# An antibody Fv against a putative bacteriophage protein

The target is a putative bacteriophage protein from the Terrabacteria group, possibly a single domain of it: MADRPIPTIGRNVHFQTYGTPGGEFPSQTCAAIITHVYPDDEPDKGDMVDLKVIYRNGDSYKTFVNRADEPTPGCWNWPPRV

The starting Fv, with heavy (HC) and light (LC) chains each numbered sequentially: VH: EVQLQQSGAELVKPGASVKLSCTASGFTITNRLMHWVKQRPEQGLEWIGRIHVQFGDTKYDPKFQGKATITADTSSNTAYLQLSSLTSEDTAVYYCARGPLLAYWGQGTTLTVSS VL: DIVLTQSQKFMSTSVGDRVSVTCKASQNVEYQLAWYQQKPGQSPKALIYSTYKKYSGVPDRFTGSGSGTDFTLTISNVQSEDLAEYFCQQYSDQLITFGGGTKLEIK

Backbone model:
């Protein structure tokens, strides 16, 4: 199994916007801060969180956001290592 | 196996209060959202509210504010819905469900409010 | 409150048909929309979350689609056991709401 950090309140993560259906505005990566963590259970194998998502020109609070292993529209993911 | 076992049917008079229970097995409710949902005969589902059991914080749909009180007891692994000042409009089936996604539902409790 | 409208209260179809149940949200819920099935005399059963992701054990003939405010549950190759009421539900904020339901009848 991959070594996966456990989400905790205050962690910085990435959130992926879902973009427009026609592709006018593609999915984009936003900075986000975990504000709440839900228990690991089906259907998403845990790691559902609430986020403060930070956009270039504002922010928003999002609830019940699922994690994805790869950048996925509408999900959060751990930022890649550099 | 995850199960939510709800208390039995209730027949009560207008003006009374009732407290319905939902006991979990196969998991502990401590770090969960426990939800309550109302369904009147031949009608849709109405979300009443939920409790985050560990923190004790609740959220209610505005139409149930003052009508419903959601509580939980971690030692008995049970969530509760108290309904006050009962009227015929409160006659319904009441479901509990485990959040944040409502993947697991109790069997429902029928409440009949009749004079 | 985010209002979810299922404009068709009743739909009638035949075994083998393809049917689409629609749900319209009063504001953008992105993809945080779920679908539930309730067969007569039973508790609701979760079918789909995140607009298109199926729970374990849900048949392939059930698919979800949509974006923003307009969502669809599609049942291809309808089976007699699909006789049920179908509800959409949004979870994009702390106040969860359900659609009014669509009853699917199988002739």

Every structure and binding outcome here is a prediction from modeled complexes, not a measurement.

## The contacts around target Phe64

Our first step swaps HC Leu33 to Tyr, HC Tyr104 to Pro and LC Ser50 to Leu. It ranks lower than the starting design, which stays our reference. In CDR-H1, HC Leu33 lies against target Tyr38 and Phe64, where a larger ring may not fit; the other two positions only graze the target. The variant has no reliable pose to confirm this.

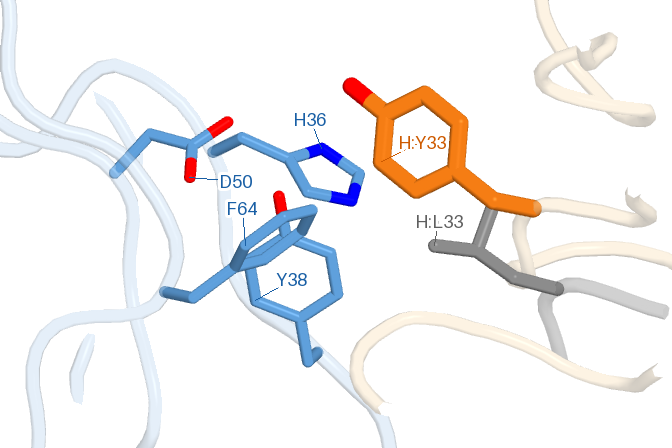
HC Leu33 to Tyr near target His36, Tyr38, Asp50 and Phe64, with the old side chain gray, the new one orange and target residues blue. Throughout, dashed lines are the polar contacts of just the one model drawn; some don't hold up in repeat predictions, and the text doesn't count them.

Next come HC Phe55 to Leu, LC Asn28 to Tyr and LC Tyr91 to Ile. The result is inferior by the score, and its placement is uncertain. HC Phe55 in CDR-H2 rests on target His36, and LC Tyr91 in CDR-L3 on target Phe64, so losing these rings plausibly costs packing. LC Asn28 merely brushes target Tyr18.

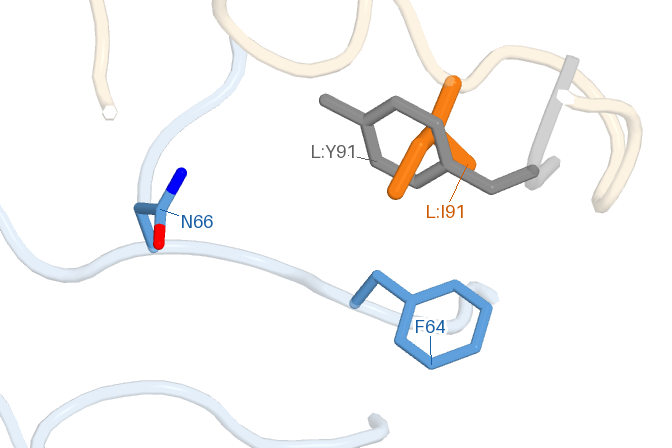
LC Tyr91 to Ile, beside target Phe64 and Asn66.

With LC Tyr49 to Pro, LC Tyr55 to Lys and LC Tyr91 to Lys, the design ranks far lower. No convincing pose emerges. A charged lysine seems a poor partner for target Phe64, and proline could distort the framework at LC position 49. LC Tyr55 has no steady contact to lose.

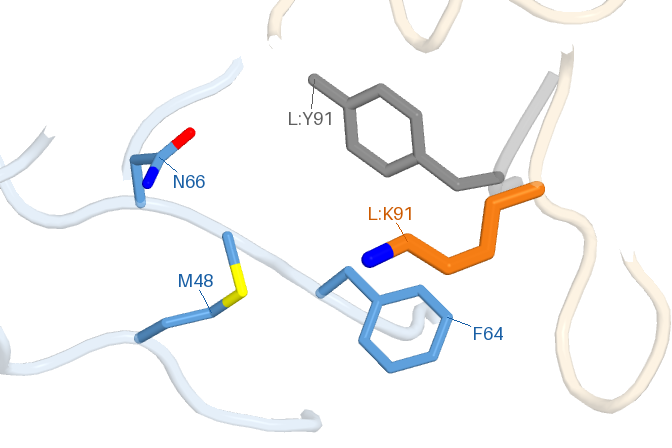
LC Tyr91 to Lys, with the variant laid onto the earlier pose, near target Met48, Phe64 and Asn66.

Swapping HC Leu102 to Met and LC Gln32 to Asn is predicted to weaken binding. Neither residue at HC position 102 steadily touches the target. In CDR-L1, however, LC Gln32 hydrogen-bonds to the backbone of target Thr63 and Phe64. Asparagine, one carbon shorter, loses those bonds, which suggests that reach matters.

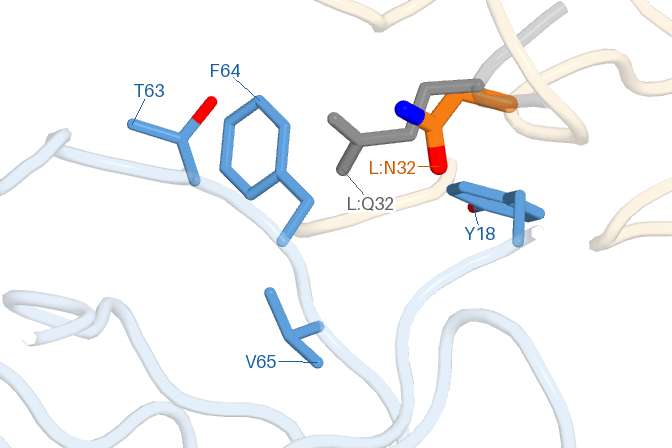
LC Gln32 to Asn, with target Tyr18, Thr63, Phe64 and Val65.

## The acidic loop and its neighbors

Now take HC Arg32 to His with LC Tyr91 to Trp. This pair is far inferior by the score and cannot be placed with confidence. HC Arg32 forms a salt bridge with target Asp41, which a shorter, mostly neutral histidine is unlikely to keep. Tryptophan, though aromatic, may be too bulky beside target Phe64.

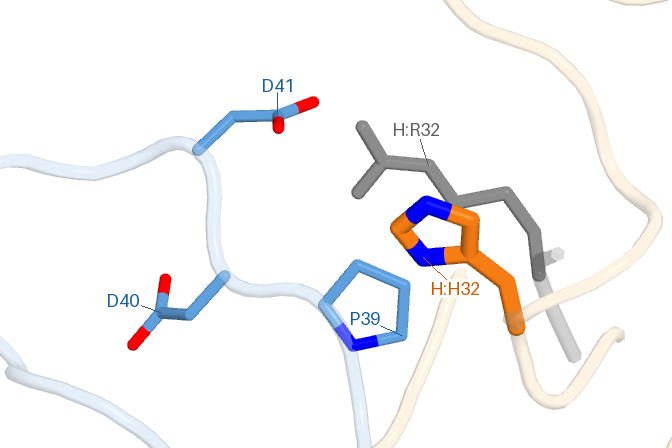
HC Arg32 to His, at target Pro39, Asp40 and Asp41.

HC His52 to Asn plus LC Tyr91 to Val is less likely to bind, by the model, and its pose is unresolved. The swaps put at risk a CDR-H2 hydrogen bond to target His36 and the packing on target Phe64. Every replacement of LC Tyr91 so far has ranked lower, though always alongside other swaps.

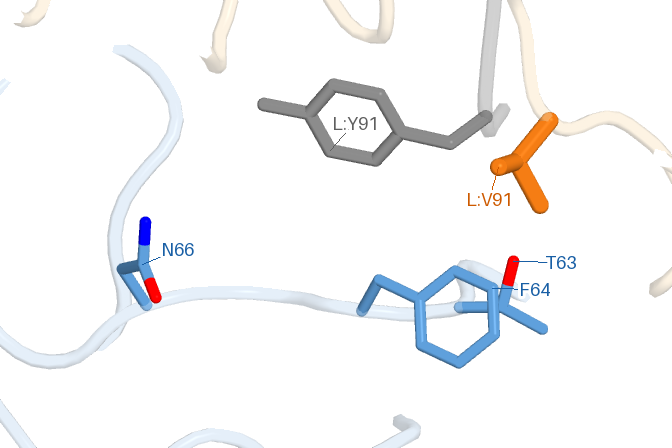
LC Tyr91 to Val, near target Thr63, Phe64 and Asn66.

We try HC Pro100 to Lys and LC Ser56 to His, and the design ranks far lower. HC Pro100, in CDR-H3, nestles against target Tyr38, Met48 and Phe64, perhaps an awkward place for a charge despite the acids nearby. LC Ser56 hydrogen-bonds to target Glu42. Without a trustworthy pose, we cannot separate the effects.

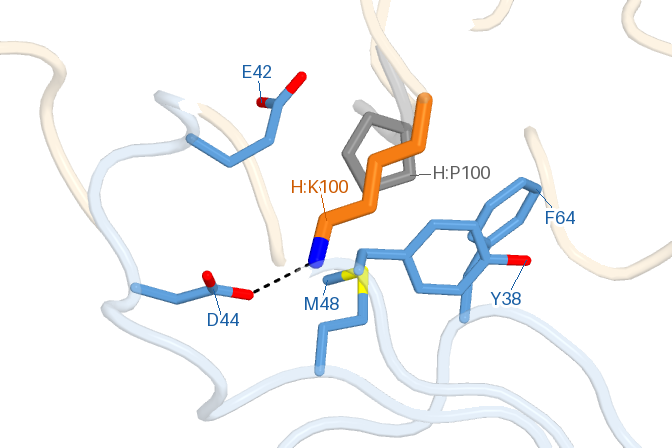
HC Pro100 to Lys, among target Tyr38, Glu42, Asp44, Met48 and Phe64.

The next step, HC Pro100 to Asn with LC Leu33 to Val, is predicted to strengthen binding. Both swaps enter the reference. HC Asn100 still leans on target Tyr38 and Met48, and adds a hydrogen bond to the backbone of target Pro39 and a backbone-to-backbone bond with target Glu42. Unlike proline, asparagine has hydrogens to donate from both its side chain and its backbone. LC position 33 makes no steady contact, so the asparagine is the likelier cause. HC His52 meanwhile loses its bond to target His36.

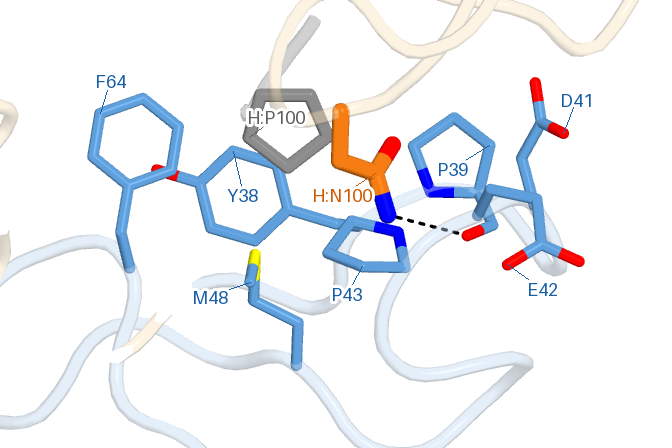
HC Pro100 to Asn, with target Tyr38, Pro39, Asp41, Glu42, Pro43, Met48 and Phe64.

## CDR-H3 and the light-chain rim

Combining HC Ala103 to Ser, LC Tyr31 to Leu and LC Lys53 to Arg ranks far below this reference. HC Ala103 sits against target Glu42, LC Tyr31 against target Tyr18, and LC Lys53 just reaches target Asp44 and Asn66. The swaps are chemically modest, yet no dependable pose remains, and the contacts do not explain why.

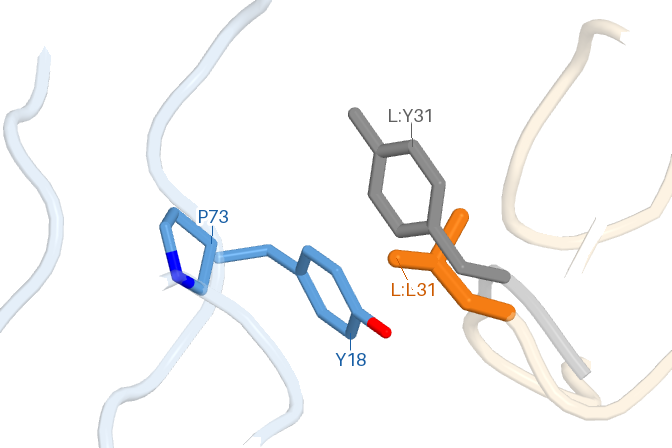
LC Tyr31 to Leu, near target Tyr18 and Pro73.

HC Gly99 to Ala, HC Leu101 to Ala and LC Tyr55 to Phe together are far inferior by the score, with no settled pose. HC Leu101 covers target Pro43, Met48 and Phe64, a greasy patch that alanine would probably leave exposed. HC Gly99 may have little room beside the acidic loop, and LC Tyr55, now on target Pro43, loses its hydroxyl.

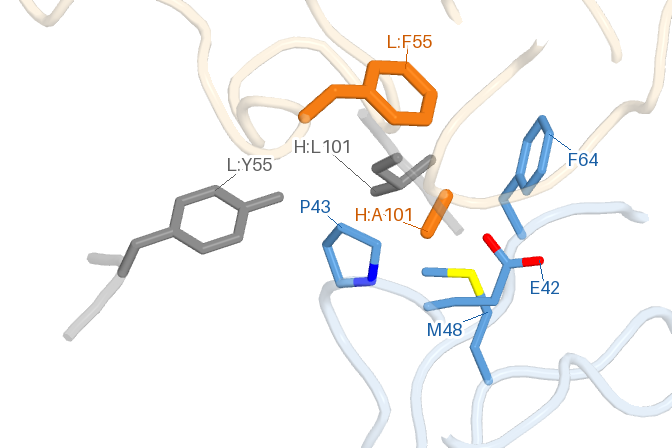
HC Leu101 to Ala and LC Tyr55 to Phe, with target Glu42, Pro43, Met48 and Phe64.

Pairing LC Glu30 to Gly with LC Lys53 to Arg is predicted to weaken binding. Glycine gives up a salt bridge to target Lys62 and packing on target Tyr18, and the Fv adopts a different pose. There, LC Arg53 pairs with target Asp69 but approaches the like charge of target Arg4. The glutamate may help hold the original orientation.

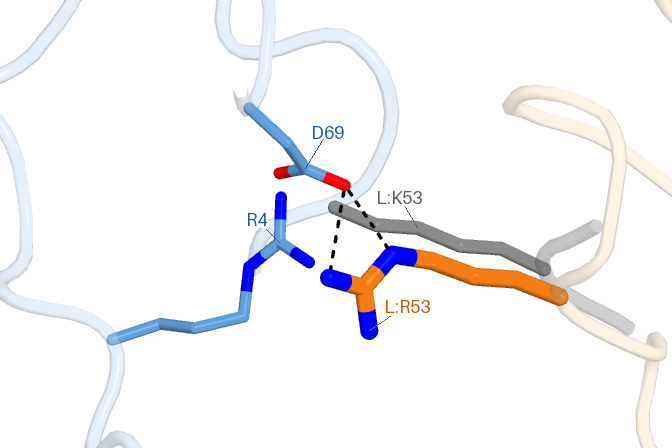
LC Lys53 to Arg, with the old binder laid onto the new pose, near target Arg4 and Asp69.

## Around target Pro39, Phe64 and Asn66

What about HC Leu33 to Ile and LC Ile96 to Phe? They rank higher, and we keep both. In CDR-L3, LC Phe96 reaches target Phe64, where isoleucine made no steady contact, so ring-on-ring packing plausibly helps. HC Ile33 keeps target Pro39 but leaves Tyr38. HC Asn100 also trades target Met48 for closer contact with the acidic loop, including a hydrogen bond to the backbone of target Pro43.

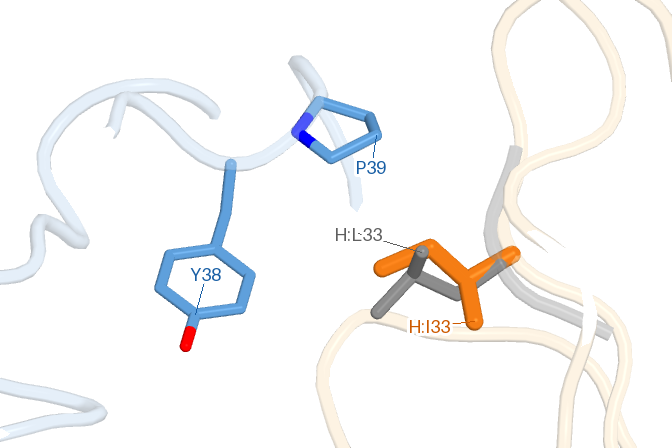
HC Leu33 to Ile, beside target Tyr38 and Pro39.

Then come HC Asn31 to Lys, LC Tyr31 to Leu and LC Lys53 to Arg. The design is more likely to bind, by the model, and becomes the reference. In CDR-L2, LC Arg53 lies along target Asn66 and hydrogen-bonds to the backbone of target Arg67, both of which lysine only skimmed. LC Leu31 still packs against target Tyr18, and HC Lys31, like the asparagine, hardly meets target Pro39. Both LC swaps appeared in a much poorer variant earlier, so either HC Ser103 was the problem there or their value depends on the background.

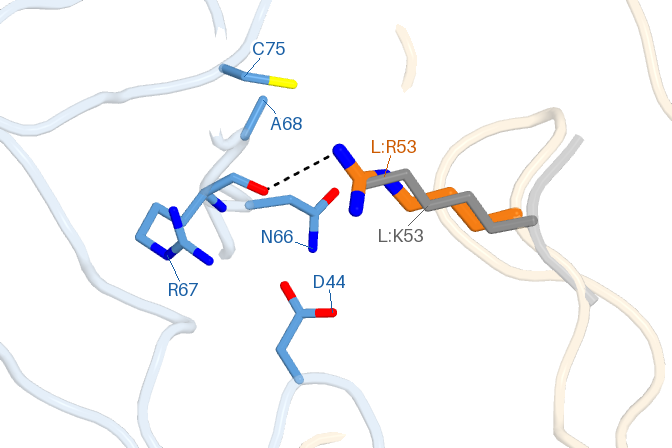
LC Lys53 to Arg, with target Asp44, Asn66, Arg67, Ala68 and Cys75.

## The heavy chain along the acidic loop

With HC Gly99 to Phe and LC Phe96 to Leu, the design ranks far lower, and the model cannot place it reliably. HC Gly99 skirts target Asp41 and Glu42; as with alanine earlier, a side chain may crowd that loop. The LC swap also removes a ring from target Phe64.

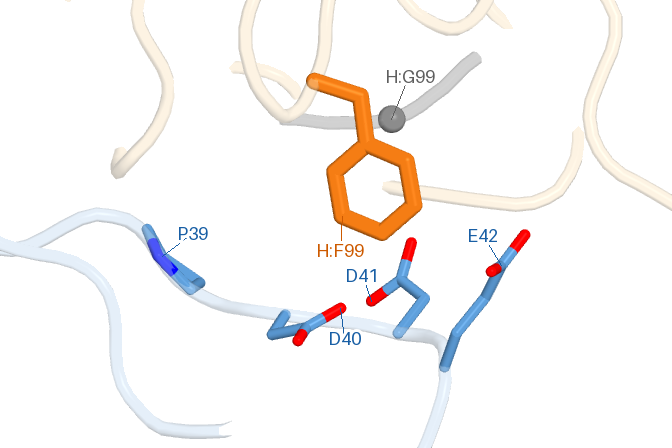
HC Gly99 to Phe, at target Pro39, Asp40, Asp41 and Glu42.

Swapping HC Arg32 to Tyr and returning HC Asn100 to Pro is inferior by the score. The tyrosine rests on target Pro39, without arginine's salt bridge to target Asp41 or its bond to the Asp40 backbone. Proline recovers packing on target Met48 and Phe64 but forfeits asparagine's hydrogen bonds. The added hydrophobic contact apparently does not repay these polar losses.

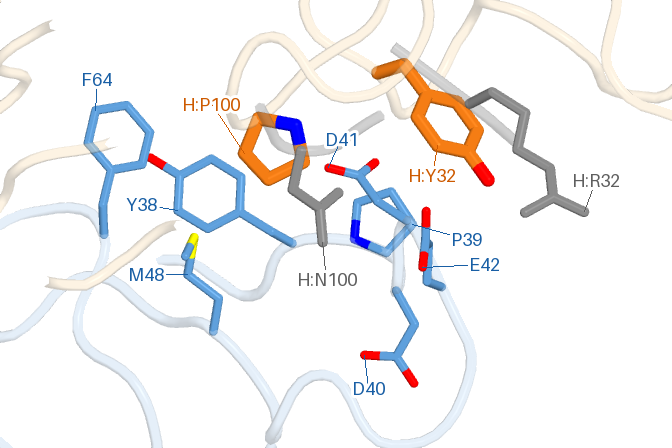
HC Asn100 to Pro and HC Arg32 to Tyr, with target Tyr38, Pro39, Asp40, Asp41, Glu42, Met48 and Phe64.

HC Ile33 to Leu with LC Tyr55 to Asp is predicted to weaken binding greatly. The leucine shifts from target Pro39 to Tyr38. The aspartate gains a salt bridge with target Lys45 but abandons target Pro43, and HC Asn100 loses its backbone bond with target Glu42. Since leucine served in earlier references, I suspect the aspartate, which brings negative charge to an already acidic loop.

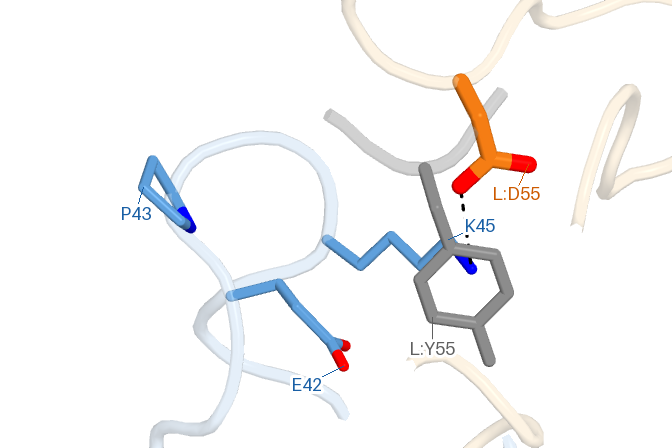
LC Tyr55 to Asp, near target Glu42, Pro43 and Lys45.

## What this target wants

The best design carries HC Lys31, Ile33 and Asn100, and LC Leu31, Val33, Arg53 and Phe96. It ranks far above the start, with a confidently predicted interface.

Its sequence is: VH: EVQLQQSGAELVKPGASVKLSCTASGFTITKRIMHWVKQRPEQGLEWIGRIHVQFGDTKYDPKFQGKATITADTSSNTAYLQLSSLTSEDTAVYYCARGNLLAYWGQGTTLTVSS VL: DIVLTQSQKFMSTSVGDRVSVTCKASQNVELQVAWYQQKPGQSPKALIYSTYRKYSGVPDRFTGSGSGTDFTLTISNVQSEDLAEYFCQQYSDQLFTFGGGTKLEIK

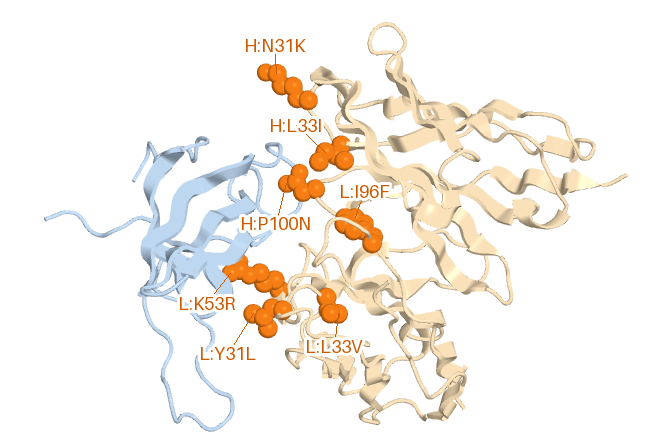
The whole final complex, with the target pale blue, the binder pale orange and side chains that differ from the start as orange spheres.

No swap is tested alone, so these preferences are inferences. At the target's acidic loop, the predictions favor arginines at HC 32 and 98 for Asp41, and a compact hydrogen-bond donor, HC Asn100, for the backbone. HC Ile33 and LC Tyr55 cover the loop's prolines.

Around target Phe64, they favor hydrophobic and aromatic side chains: HC Leu101, LC Tyr91 and LC Phe96. At the rim, they favor polar side chains with enough reach: LC Glu30 for target Lys62, LC Gln32 for the Thr63 backbone and LC Arg53 for the Arg67 backbone.

They disfavor variants that add a side chain at HC 99, put lysine at HC 100 or charge at LC 55, shrink HC Leu101, or replace HC Arg32 or LC Tyr91.